# Side-chain replacements in a minibinder against a Bacillales RNA polymerase sigma factor

A helical surface that mixes aromatic and aliphatic side chains with acids and lysines poses a double problem: a binder must cover the nonpolar groups while leaving nearby charges paired or solvated. The target here is an RNA polymerase sigma factor from Bacillales, possibly a single domain of it, and the binder has 80 residues.

Target sequence: MDKEKIITEWFYQYSDDIYNFLIYRLGTADVEDLVQEVFIRAMNGMDQFQENASPKTWLYSIAKNMAIDEIRRRNRKKWKSIIPFQSFHEPSTDATPEKLLNLNEENKELYDAILSLKSGYKEVLILRGIKLFSVAETAEILGWTENKVRSTYHRSKKALKNKLGGHLHE

Starting binder: MKKMSLKELKKLRKELKEIIDKSDGIYSEEQKKYLKAEVDLYIGILIARQNPPLELLPKERKETREERKEKTLKKILGLN

Folding the sequences together gives this model.
């Protein structure tokens, strides 16, 4: 097994997709260390890789789990800071990251609307609507049933529409 | 064409909203608002799909994207 050759091929083929997924999910362009860790974990776990799953789906599953861990780590820091809360729909860590300066101005309204979604809505919207994974692939990545993927995607689109409507600009 | 630029998508969004606004006698004002929200949703998804964030590097660095990818790959493989 030539793990270095396989990981090199996967990195060149998929790393930009993983970068962009993590940027959308976390709201910051400072994700290089997380992307590196995705591929390190993939290389270390390659002997356990299931042949019936694609490498792309597996890499996204690793990336999704790392994003969840990063969000939890950020929430623990904010809780220790004793900062008043404005909303309880989602922890405030996802609302407006201070590193939005990496996004071009023309896309900022859209990215802010996506970033404001609840975690489950955000993930399924990114995977189904933006990355165009199938319902089955999305279910595999998230560890959900296909019915939950379908219903949550429908609601995530409605939620995004409402966020965009709140920013309408004639 | 297969892909539309950000500029073209914003122009399409504006044109679709103008068509909706000019539908006097066809749609109520509430229906126009609903349809414009649907346009914003549809075009927004297309923008996100076709124009992913290009900023994969910290702003203060001047490396090309290929140079950054090579450095990251070396770290993954445990190389200097």
């Amino acid at each position: 097994m030539d793990k270095e050759k396989i990981i090199t091929e996967w990195f060149y083929q998929y790393s930009d997709d993983i970068y962009n997924f993590l940027i959308y999910r976390l709201g910051t362009a400072d994700v290089e260390d997380l992307v590196q860790e995705v591929f390190i974990r993939a290389m270390n776990g390659m002997d356990q890789f299931q042949e019936n799953a694609s490498p792309k789906t597996w890499l996204y599953s690793i990336a999704k789990n790392m994003a969840i861990d990063e969000i939890r780590r950020r929430n623990r820091k904010k809780w220790k800071s004793i900062i008043p809360f404005q909303s309880f729909h989602e922890p405030s860590t996802d609302a407006t990251p201070e590193k939005l300066l990496n996004l071009n101005e023309e896309n900022k309204e859209l990215y802010d609307a996506i970033l404001s979604l609840k975690s489950g809505y955000k993930e399924v919207l990114i995977l189904r609507g933006i990355k165009l994974f199938s319902v089955a692939e999305t279910a595999e990545i998230l560890g959900w049933t296909e019915n939950k993927v379908r219903s949550t995607y429908h609601r995530s689109k409605k939620a995004l529409k409402n966020k965009l409507g709140g920013h309408l600009h004639e | 064409m297969k892909k539309m630029s950000l500029k073209e998508l914003k122009k399409l969004r504006k044109e679709l909203k103008e068509i909706i606004d000019k539908s006097d006698g066809i749609y109520s004002e509430e229906q126009k608002k609903y349809l414009k929200a649907e346009v914003d949703l549809y075009i927004g998804i297309l923008i996100a799909r076709q124009n992913p964030p290009l900023e994969l590097l910290p702003k203060e660095r001047k490396e090309t994207r290929e140079e950054r990818k090579e450095k990251t790959l070396k770290k993954i493989l445990g190389l200097n």

All structures and binding outcomes described here come from computation, not experiment. Each variant is built on and compared with the parent, the best design so far.

## 1. R49A/I76L

R49A/I76L is predicted to bind much worse than the starting design. In the parent, R49 on helix 2 hydrogen-bonds to the backbone of target G129 and lies against I130 and L132, while I76 on helix 3 contacts target F11, Q36, F39 and I40. The variant cannot be placed reliably. Losing arginine's reach or moving isoleucine's branch point could each be responsible.

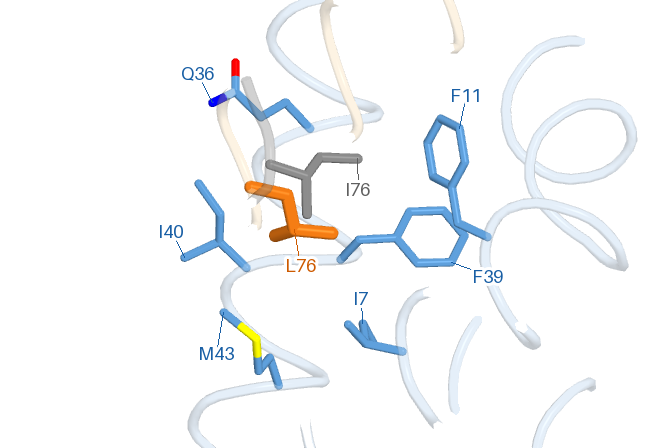
I76L near target F11, Q36, F39 and I40, with the old side chain gray, the new one orange and target residues blue. The close-ups each come from a single predicted structure, whose polar contacts are dashed; a bond that most other predictions lack is treated as absent in the text.

## 2. E38G/I47V/R49F

E38G/I47V/R49F gives a large predicted loss. These helix 2 replacements remove the carboxylate paired with target K161, shorten the side chain against target L110 and eliminate the hydrogen-bond donor to target G129. Glycine may also destabilize the helix, but no dependable complex emerges to distinguish these explanations.

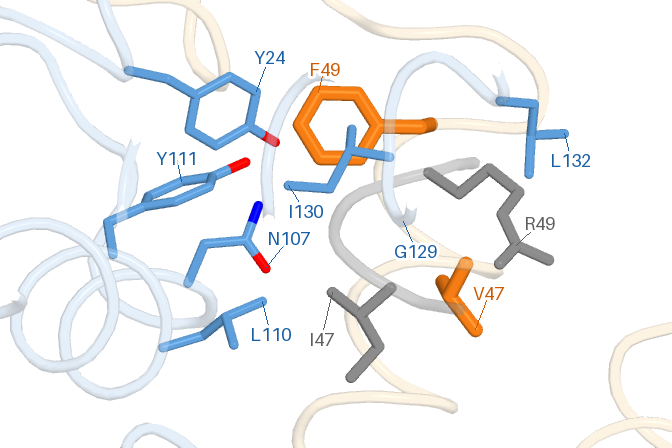
R49F and I47V, overlaid on the parent's pose, near target L110, G129, I130 and L132.

## 3. L56F/R61K

With L56F/R61K, predicted binding is essentially unchanged, and the parent is kept. Loop residue 56, previously without a stable partner, now meets target L103. On helix 3, lysine does not maintain arginine's salt bridge to target E32. The effects may cancel, or both may be small.

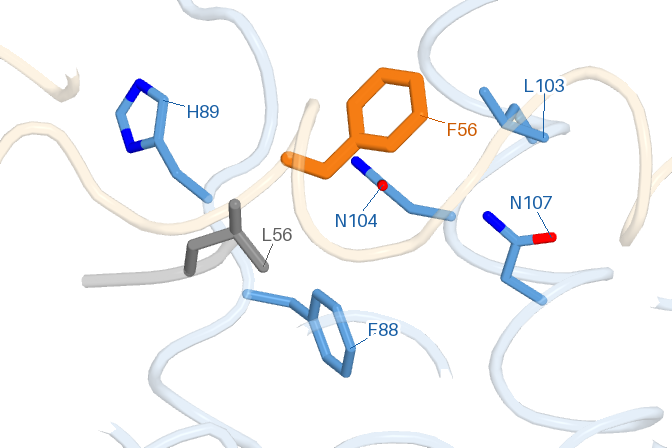
L56F near target L103, N104 and N107, with the parent overlaid on the new pose.

## 4. L41D/A48T

The predicted effect of L41D/A48T is strongly negative. On the parent's helix 2, L41 rests against target K157, L160 and K161, and A48 against target I130. The variant's position is uncertain. Leucine probably uses the hydrocarbon stems of the lysines, which aspartate would cover poorly despite its complementary charge; threonine may add crowding.

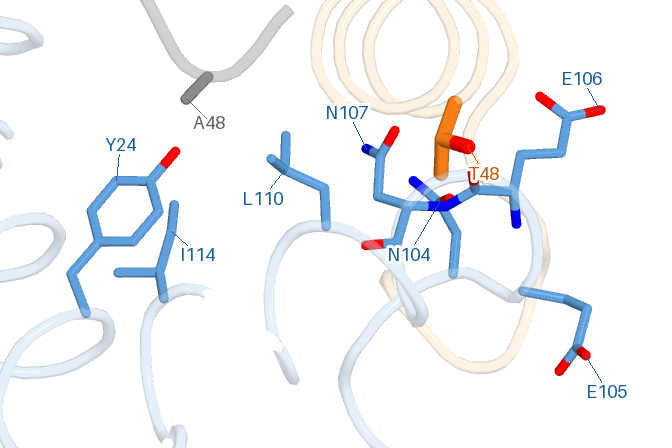
A48T, superimposed on the parent's pose, with target Y24, N107, L110 and I114.

## 5. L6H/T72M/K75H

L6H/T72M/K75H is predicted to bind worse. The parent's L6, on helix 1, contacts target E106 and N107. Its helix 3 residues T72 and K75 both meet target Q36, and T72 also reaches target F11. Histidine rings and a longer methionine may fit these spaces poorly, although the new contacts cannot be established.

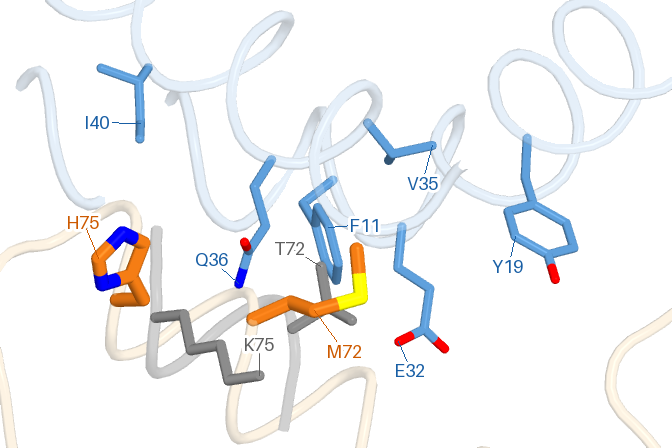
T72M and K75H beside target F11, V35 and Q36.

## 6. E38R/I76V

A large predicted loss follows E38R/I76V. Arginine puts a positive charge where glutamate paired with target K161, and valine offers less surface to the patch around target F11 and F39. Repulsion and looser packing are both plausible, but there is no trustworthy model of the bound variant.

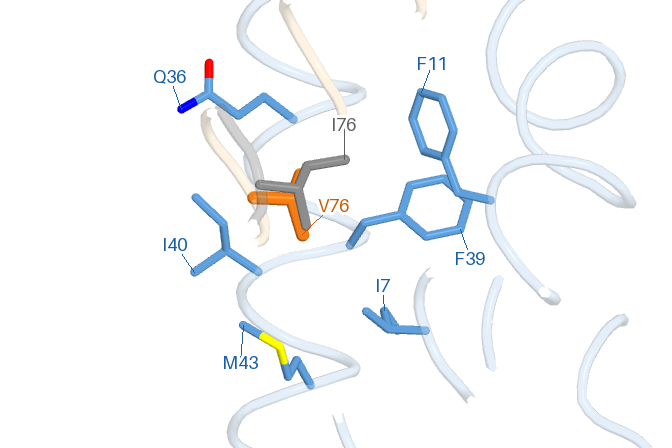
I76V among target I7, F11, F39 and I40.

## 7. K10L/R49L

K10L/R49L is predicted to bind far worse. In the parent, K10 on helix 1 and R49 donate hydrogen bonds to the target backbone at E106 and G129, respectively. Leucine side chains can make neither bond, and the variant finds no well-defined placement, suggesting that at least one position needs more than nonpolar bulk.

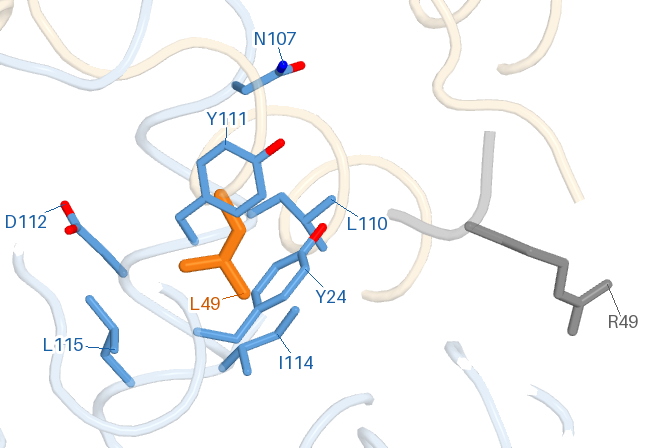
R49L, overlaid on the parent's pose, with target Y24, L110, Y111 and I114.

## 8. L41Q/K69V

For L41Q/K69V, the predicted effect is sharply negative. Glutamine introduces a polar amide where leucine met target L160. Valine on helix 3 cannot reproduce the salt bridge from K69 to target D16 and may not reach its other partner, target F11. With the variant's geometry unresolved, either replacement could be the cause.

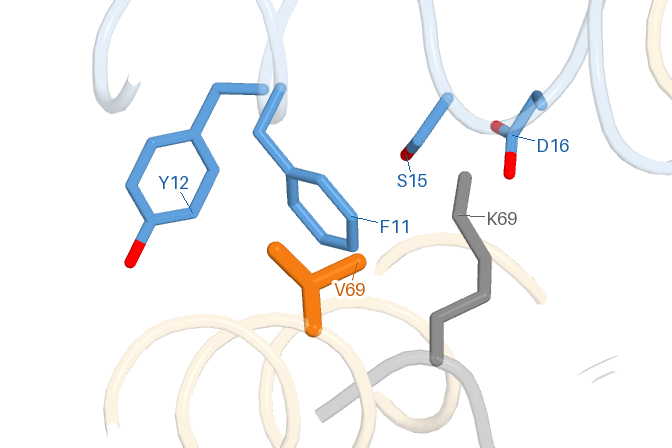
K69V near target F11, Y12, S15 and D16.

## 9. A48Y/N51I/I76F

A48Y/N51I/I76F produces a large predicted loss. Aromatic rings replace smaller groups facing target I130 and the F11/F39 patch, and may overfill those spaces. Loop residue N51 bonds to target Y111 through its backbone, which isoleucine could in principle still do, but the modelled complex is too uncertain to tell.

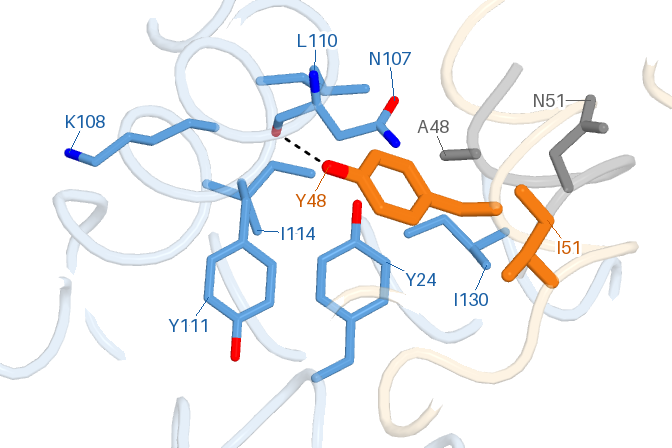
A48Y and N51I with target Y24, L110, Y111 and I130.

## 10. N51Y/P53K

N51Y/P53K is predicted to bind much worse. The parent's loop residue P53 nestles among target I23, Y24, L103 and Y111, near the backbone hydrogen bond made by N51. Lysine exchanges a rigid nonpolar ring for a flexible charged chain, which may disrupt this fit. No reliable bound structure results, and tyrosine's share is not isolated.

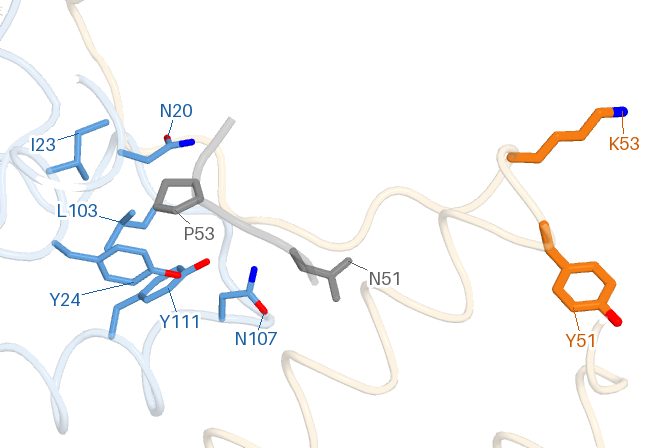
P53K and N51Y, superimposed on the parent's pose, near target I23, Y24, L103 and Y111.

## 11. G44R/L79K

G44R/L79K gives a predicted gain and becomes the parent. Where G44 on helix 2 only grazed target L110, arginine forms salt bridges with target E106 and E109 and contacts L164. Binder residue 79 has no persistent partner before or after.

The binder also shifts: its R13, I47 and L57 gain contacts, the first two with target E106 and the last with target Y19, while A37 and A48 lose target K161 and I130. The new charge pairs may help, but their effect cannot be separated from this movement or from L79K.

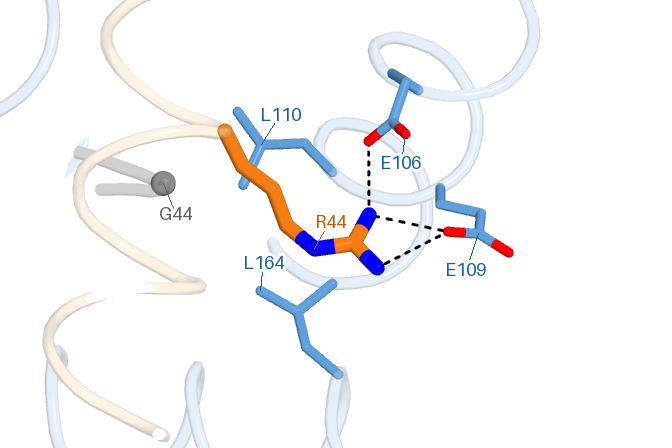
G44R with target E106, E109, L110 and L164.

## 12. E66K/L77K

The predicted effect of E66K/L77K is positive, and both helix 3 replacements are carried forward. Residue 66 makes no lasting contact in either form, and K77 only brushes target E4 and T8, whereas leucine rested on E4. Elsewhere, binder R65 gains target Y19 and a salt bridge to E32, while I76 loses target Q36 and I40. Direct contacts explain little; added positive charge may suit this acid-bearing part of the target.

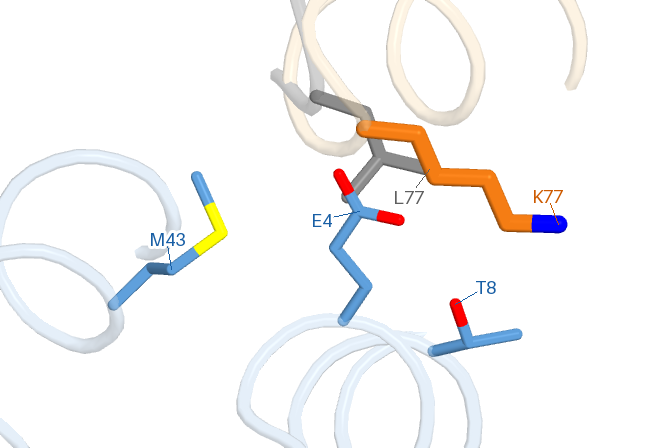
L77K near target E4, T8 and M43.

## 13. R44G/N51Y/R68N

R44G/N51Y/R68N is predicted to bind better and is the new parent. Restoring G44 gives up the salt bridges to target E106 and E109. However, binder K10 now pairs with target E106 in place of R13, and I47 and A48 recover target L110 and I130. Y51 makes a backbone hydrogen bond to target Y111, which the parent's N51 only skimmed, and residue 68 stays against target E32.

Arginine at 44 is thus dispensable in this setting, though no single replacement can be credited. The tolerance of Y51 here points toward P53K as the likelier liability in variant 10.

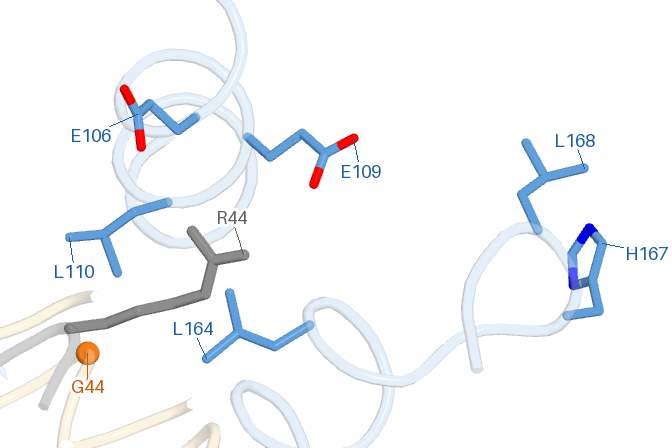
R44G with target E106, E109, L110 and L164.

## 14. I45V/A48Y

I45V/A48Y brings a large predicted loss. Residue 45 on helix 2 remains at the margin of the interface. Y48 keeps target I130, adds Y24, L110, Y111 and I114, and makes hydrogen bonds with both tyrosines. Meanwhile, binder K10 yields target E106 to R13, and L41 loses target K157. The richer local contacts do not explain the result; accommodating the ring may compromise the fit elsewhere.

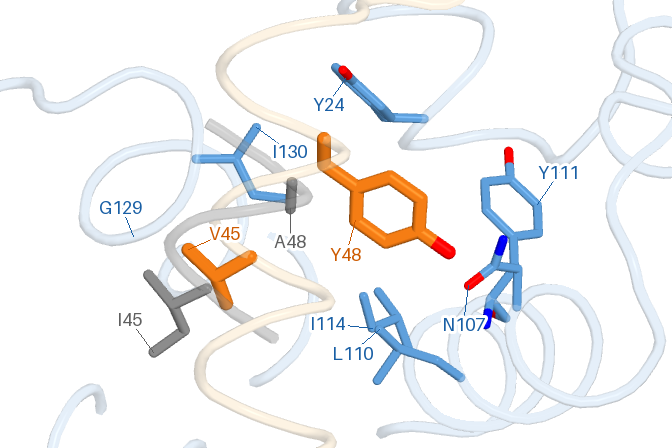
A48Y and I45V among target Y24, L110, Y111, I114 and I130.

## 15. P52N/P53L

P52N/P53L is predicted to bind worse. Both loop residues gain hydrogen bonds to target N20, which the prolines simply lay against, and L53 retains target I23 and Y24 while adding L101 and Y111. These contacts offer no clear reason for a loss. Removing adjacent prolines may make the loop more flexible and costlier to order.

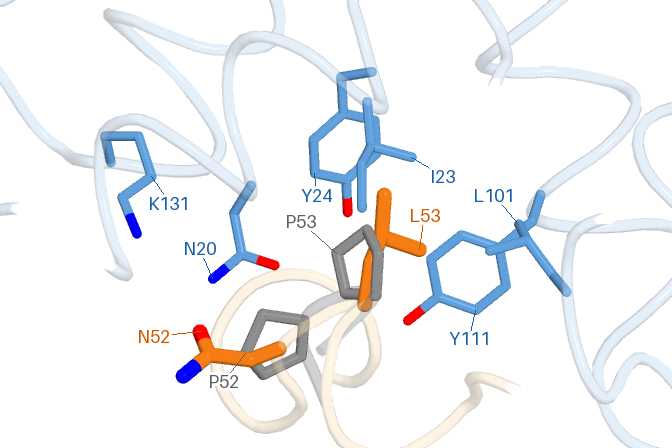
P53L and P52N beside target N20, I23, Y24 and L101.

## 16. L41A/L57W

L41A/L57W has a negative predicted effect, so the parent stands. Alanine scarcely reaches target L160, K161 and L164, where leucine sat against K157, L160 and K161. In the loop, tryptophan meets target Y19 just as leucine did. Other contacts rearrange too, but reduced nonpolar coverage at 41 would also fit the aspartate and glutamine variants.

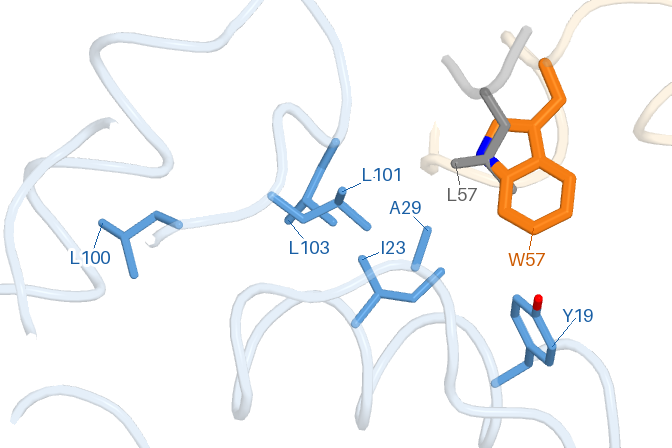
L57W with target Y19, I23, L100 and L101.

## The resulting design and what the predictions favor

Variant 13 is the best design overall and is predicted to bind far better than the start, with a confidently modelled interface. It carries N51Y/E66K/R68N/L77K/L79K.

Final binder: MKKMSLKELKKLRKELKEIIDKSDGIYSEEQKKYLKAEVDLYIGILIARQYPPLELLPKERKETRKENKEKTLKKIKGKN

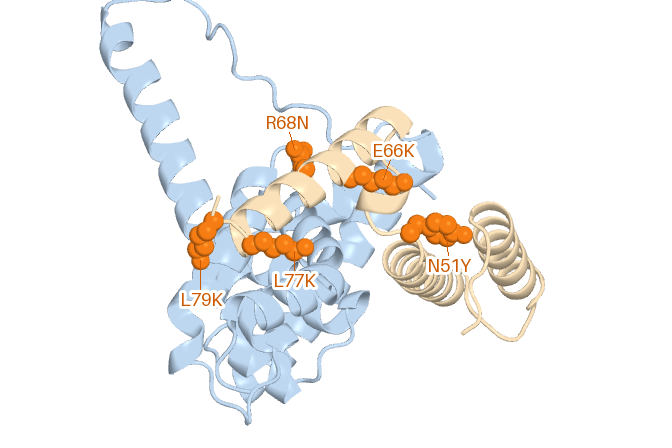
The final complex, with the target pale blue, the binder pale orange and side chains that differ from the start as orange spheres.

Because every variant combines replacements, preferences at individual positions remain inferences. On helix 2, the predictions favor an acid at 38 for target K161, leucine at 41 against target K157, L160 and K161, and isoleucine at 47 on target L110. A small residue at 48 fits beside target I130, and arginine at 49 supplies both packing and a hydrogen bond to the backbone of target G129. On helix 1, L6 meets target N107 and K10 pairs with target E106.

In the loop, they favor prolines at 52 and 53 against the target's N20, I23 and Y24 surface, and accept tyrosine at 51. On helix 3, T72, L73 and I76 cover target F11, while basic R65 and K69 engage the acidic pair of target D16 and E32. Lysines at peripheral positions 66, 77 and 79 accompany predicted gains.

The predictions disfavor variants that remove the acid at 38, make 41 polar or small, enlarge 48, or replace R49, I76 or the prolines at 52 and 53. Extra local contacts alone do not ensure better predicted binding.